# A nanobody on the strands of an SRPBCC protein

The surface this nanobody covers is mostly β-strand, with charged and polar side chains interspersed among hydrophobic ones. It belongs to an SRPBCC domain-containing protein from Chloroflexota. All structures and binding outcomes here come from computation, not measurement.

Target: MTNQTPVGKTKTQGWEIGVRRTFPVSPEQAWAVLMTSPGLDCWLGDGAEPPFKKGDTFITEDGTCGEIRSASEGDLVRMRWQPRGWNFESTLQLRVIPARTGAIISIHHEMLQNQEQREAMRQHWTEVMDKLADLMQSVRR

Starting nanobody: QVQLVESGGGLVQAGGSLRLSCAASGFTYSNYIMYWYRQAPGKEREWVAAIVVGSDDTEYADSVKGRFTISRDNAKNTVYLQMNSLKPEDTAVYYCYVWDGDEYWGQGTQVTVSA

Numbering runs sequentially along each chain, rather than by an antibody scheme. Every edit is in the nanobody, and each mutant is built on and compared with the best design so far, the incumbent.

## CDR2 and the flanking loops

With p.Ser55Gly and p.Glu59Gly, predicted binding is much weaker. Ser55 hydrogen-bonds to target Ser70, and Glu59 forms a salt bridge with target Arg78. Glycine can make neither side-chain contact and may also loosen the backbone. The mutant has no reliable docked position.

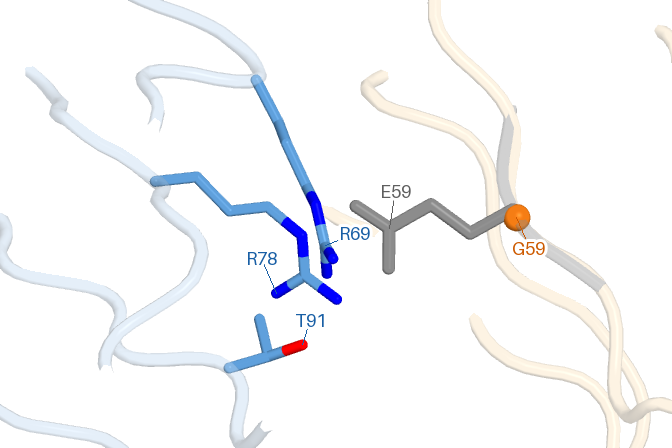
p.Glu59Gly laid onto the incumbent's pose near target Arg69, Arg78 and Thr91, with the old side chain gray, the new residue orange and target residues blue. These views use one predicted model apiece and draw its polar contacts as dashes; the description keeps to bonds found in a majority of the models.

Combining p.Asp100Ser and p.Gly101Thr leaves predicted binding about the same. The backbone hydrogen bond to target Arg20 passes from Asp100 to Thr101, which also rests against target Ile104, while the Ser100 backbone bonds to target Ser106. Binder Tyr97 loses target Glu16, so gains and losses may cancel. The incumbent stays.

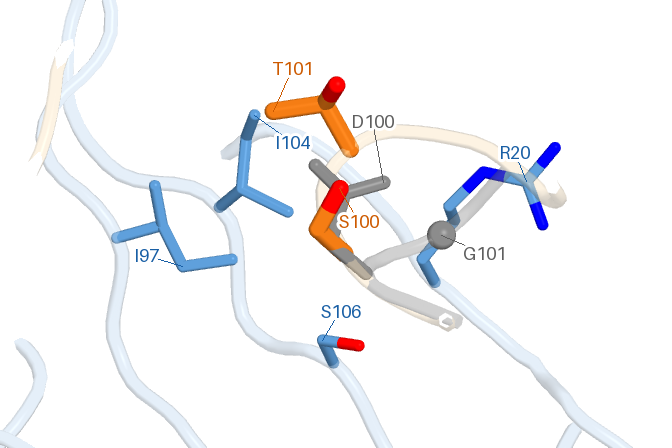
p.Gly101Thr and p.Asp100Ser with target Arg20, Ile97, Ile104 and Ser106.

The pair p.Tyr29His and p.Glu59Tyr is strongly disfavored by the calculation. Tyr29 lies against target Arg95 and Ile97, where histidine would offer a smaller, more polar ring. Tyr59 lacks the charge to pair with target Arg78. No trustworthy complex emerges, and either edit could be responsible.

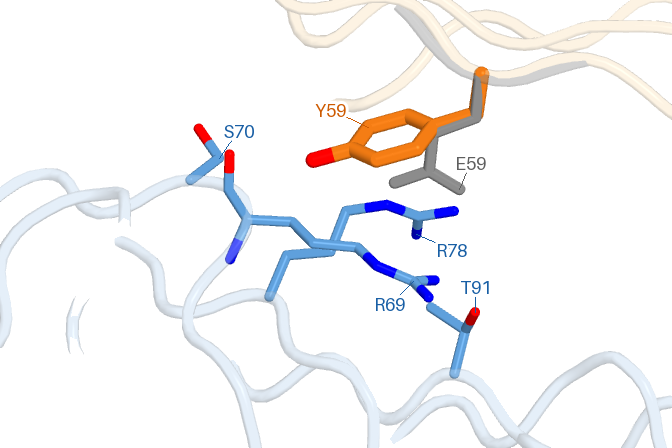
p.Glu59Tyr laid onto the incumbent's pose near target Arg69, Ser70, Arg78 and Thr91.

Together, p.Tyr29Arg and p.Asp57Asn are expected to reduce affinity sharply. Asp57 pairs with target Lys54 and hydrogen-bonds to target Ser70; asparagine keeps its shape but drops the charge. Arg29 would bring positive charge near target Arg95. Both are plausible costs, though the placement is too uncertain to check.

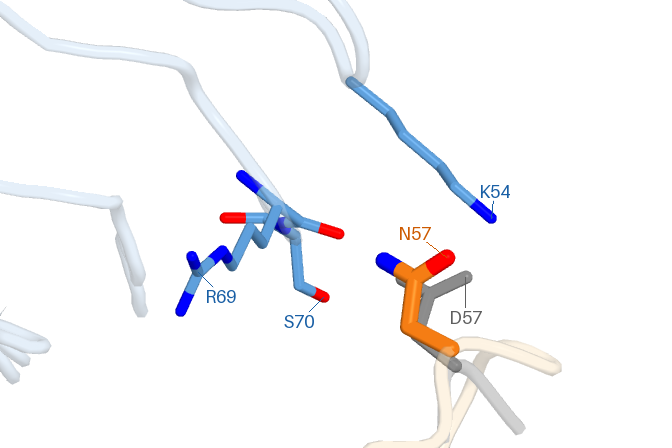
p.Asp57Asn laid onto the incumbent's pose near target Lys54, Arg69 and Ser70.

## CDR3 and the polar center

On its own, p.Gly101Pro is predicted to strengthen binding greatly, and this mutant becomes the incumbent. Gly101 only grazes target Arg20 and Ser106, whereas the Pro101 backbone hydrogen-bonds to Arg20. Thr101 makes that bond too without a net gain, so proline's stiffening of the loop is a likelier explanation. Binder Asp100 now forms a salt bridge with target Arg20, and binder Tyr97 trades target Glu16 for His108.

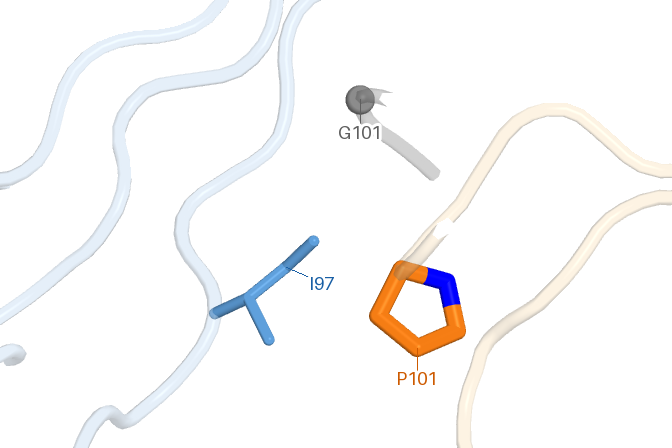
p.Gly101Pro beside target Ile97, with the old binder laid onto the new pose.

The calculation shows no clear preference for or against p.Tyr35Phe with p.Asp102Asn, so the incumbent stays. Tyr35 hydrogen-bonds to target Arg78, Gln93, His108 and Glu110. Phe35 gives up those bonds but packs against His108 and Glu110, suggesting that the ring matters more than the hydroxyl. Binder residue 102 merely brushes target Arg20 in either form.

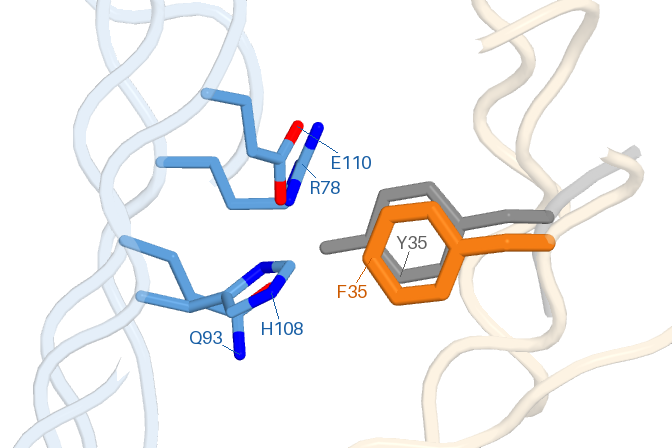
p.Tyr35Phe with target Arg78, Gln93, His108 and Glu110.

The modelled interaction gets much weaker with p.Asp57Ser and p.Asp100Glu. Ser57 keeps the hydrogen bond to target Ser70 but loses the salt bridge to Lys54. The longer Glu100 pairs with target Arg95 instead of Arg20, retaining contact with Ile97 and Ser106 and adding Gln93. Either lost charge pair could explain the drop.

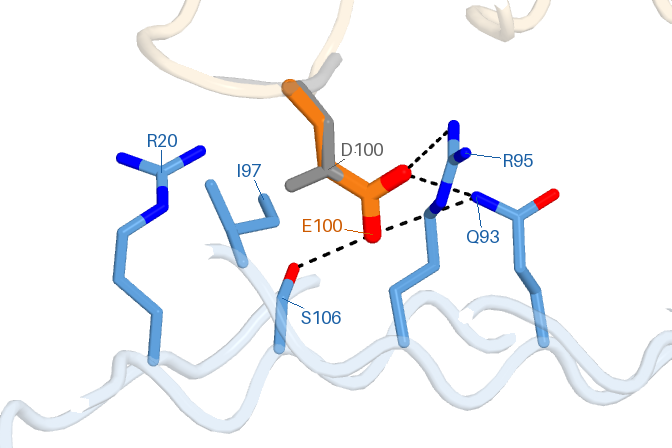
p.Asp100Glu with target Arg20, Gln93, Arg95, Ile97 and Ser106.

Making p.Tyr35Leu and p.Tyr97Asp together is predicted to weaken binding severely. Both tyrosines hydrogen-bond to target His108, and Tyr97 also packs against it. Removing both rings probably hollows out this part of the interface, and the mutant finds no convincing binding position.

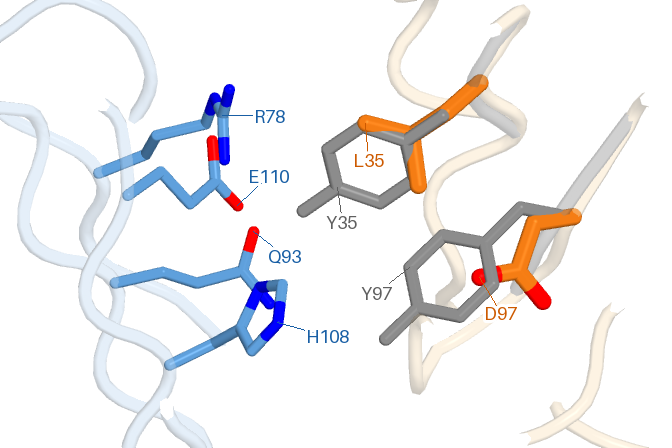
p.Tyr35Leu and p.Tyr97Asp laid onto the incumbent's pose near target Arg78, Gln93, His108 and Glu110.

## CDR1 and its neighbors

With p.Ile33Val and p.Asp102Glu, predicted binding is stronger, and both edits carry forward. Ile33 sits against target Leu76 and Gln93; the smaller Val33 touches Arg78 instead, while binder Val52 takes up contact with Leu76. Glu102, like Asp102, hardly reaches target Arg20. Easier packing is a reasonable guess, but neither edit is tested alone.

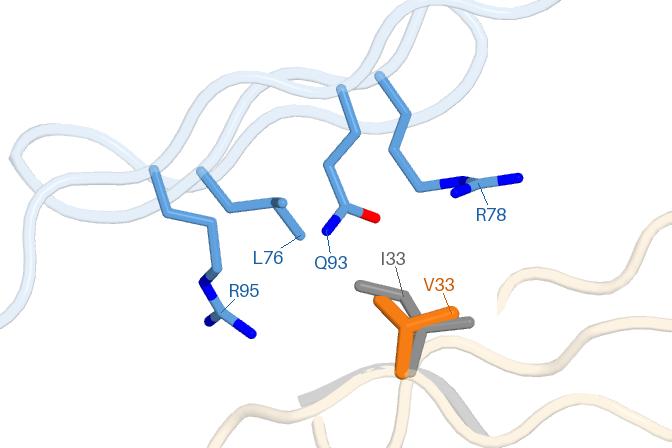
p.Ile33Val with target Leu76, Arg78, Gln93 and Arg95.

The combination of p.Val33Leu and p.Tyr97Phe is heavily disfavored by the calculation. Leu33 extends its packing from target Arg78 to Leu76 and Gln93, while binder Tyr35 loses its bond to Gln93. Phe97 still lies against target His108 but cannot hydrogen-bond to it. Crowding, the missing hydroxyl or both may outweigh the extra packing.

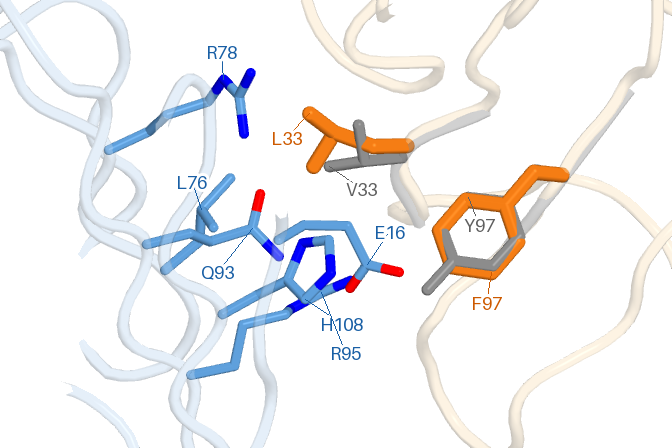
p.Val33Leu and p.Tyr97Phe with target Glu16, Leu76, Arg78, Gln93, Arg95 and His108.

Introducing p.Tyr29Phe and p.Asn31Lys is expected to enhance affinity, giving a new incumbent. Lys31 replaces asparagine's hydrogen bonds to target Ser72 and Asp75 with a salt bridge to Asp75, and keeps the backbone bond to Arg95. Tyr29 is by now marginal to the interface, and Phe29 makes no lasting contact. The new charge pair is an appealing explanation, though it is not isolated. Binder Val33 also shifts onto target Leu76.

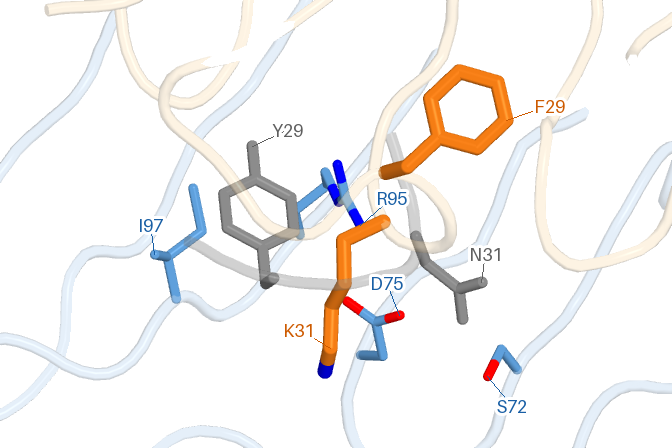
p.Asn31Lys and p.Tyr29Phe with target Ser72, Asp75, Arg95 and Ile97.

For p.Tyr35Gly alone, predicted binding is far weaker. Glycine removes both the hydrogen bonds to target Arg78, His108 and Glu110 and the packing on Glu110, and no dependable complex results. Since phenylalanine is tolerated in an earlier mutant, the missing ring is probably the main cost.

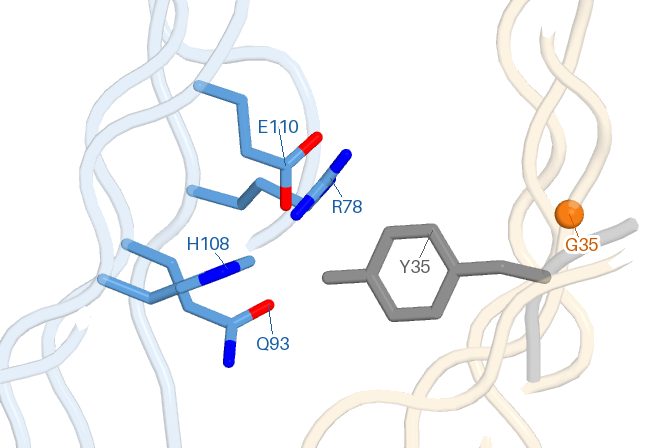
p.Tyr35Gly with target Arg78, Gln93, His108 and Glu110.

## CDR3 across the strands

Pairing p.Trp99Leu with p.Glu102Asp makes the modelled interaction much weaker. Trp99 spreads over target Gly18, Val19, Arg20 and His108, hydrogen-bonding to Ser106 and, through a backbone bond, to Arg20. Leu99 retains only the packing on His108. Asp102 gains a salt bridge to target Arg20, which apparently cannot make up for the broad indole ring.

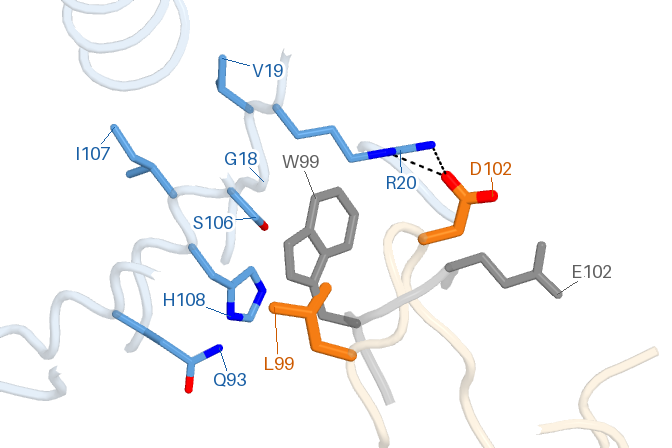
p.Trp99Leu and p.Glu102Asp with target Gly18, Val19, Arg20, Gln93, Ser106, Ile107 and His108.

The single edit p.Tyr97Arg is predicted to weaken binding. Arg97 forms a salt bridge with target Glu16 but abandons tyrosine's packing and hydrogen bond at His108. Binder Lys31 also loses its pairing with target Asp75, so the new bridge seems to come at the expense of the wider fit.

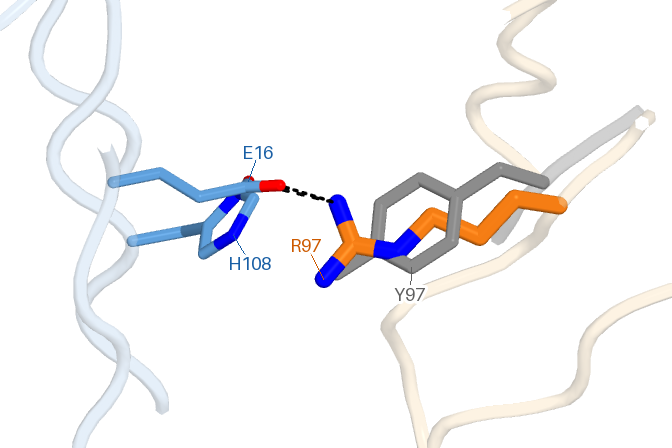
p.Tyr97Arg with target Glu16 and His108.

A large drop in affinity is expected from p.Asp100Val. In the incumbent, Asp100 forms salt bridges with target Arg20 and Arg95, hydrogen-bonds to Ser106 and packs against Ile97. Val100 holds no consistent contact. Its neighbors Pro101 and Glu102 settle against target Arg20, but packing appears to be a poor substitute for a carboxylate between arginines.

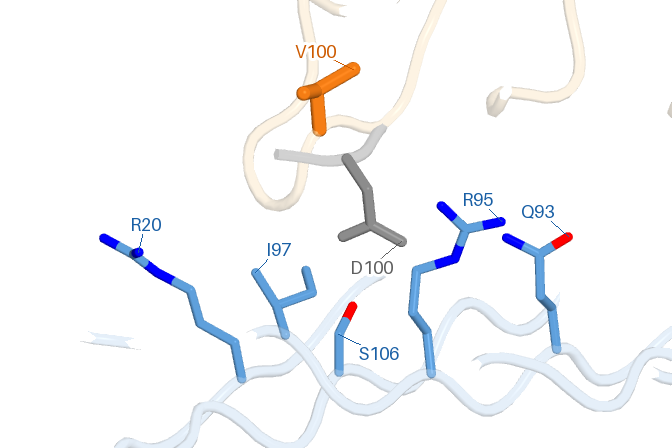
p.Asp100Val with target Arg20, Gln93, Arg95, Ile97 and Ser106.

With p.Tyr97Ser and p.Pro101Tyr, the modelled interaction gets far weaker. Ser97 lets go of target His108. Tyr101 packs against target Arg20, Ile97 and Ile104, but lacks proline's backbone bond to Arg20 and its rigidity. The nanobody shifts, and its Lys31 loses target Asp75; either edit could drive this.

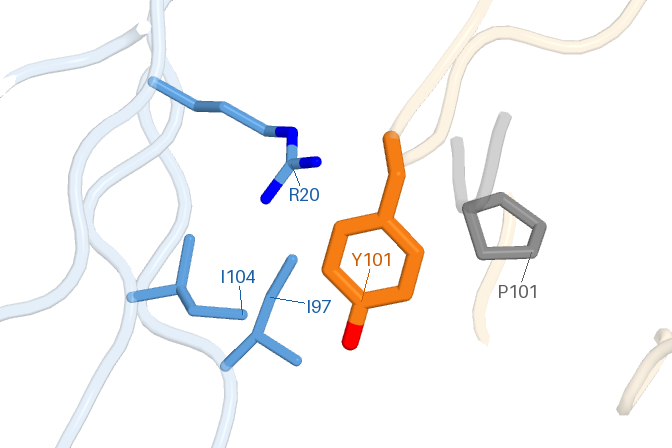
p.Pro101Tyr with target Arg20, Ile97 and Ile104, with the old binder laid onto the new pose.

## The interface as a whole

The best design carries p.Tyr29Phe, p.Asn31Lys, p.Ile33Val, p.Gly101Pro and p.Asp102Glu. Its predicted binding is much stronger than the starting nanobody's, and its interface is modelled with confidence.

Final nanobody: QVQLVESGGGLVQAGGSLRLSCAASGFTFSKYVMYWYRQAPGKEREWVAAIVVGSDDTEYADSVKGRFTISRDNAKNTVYLQMNSLKPEDTAVYYCYVWDPEEYWGQGTQVTVSA

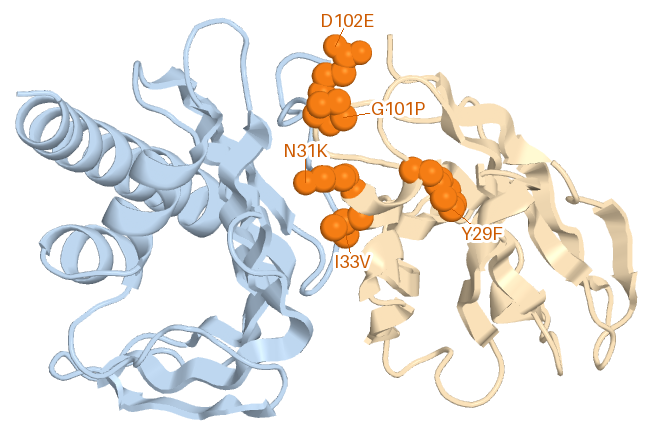
The final complex, with the target pale blue, the binder pale orange and side chains that differ from the start as orange spheres.

In the binder's CDR3, the predictions favor proline at 101, an aspartate at 100 between target Arg20 and Arg95, and tyrosine at 97 against target His108. They also favor an aromatic ring at binder position 35, beside target His108 and Glu110. These preferences have support from single edits.

Paired edits point, less firmly, to binder Trp99 across the strands, a compact Val33 near target Leu76, and Lys31 facing target Asp75. They also favor keeping binder Asp57 and Glu59 opposite target Lys54 and Arg78.

The predictions argue against stripping the central rings, neutralizing the CDR2 acids or placing a hydrophobic side chain at 100. They also discourage adding a salt bridge or extra packing when it displaces contacts that already fit.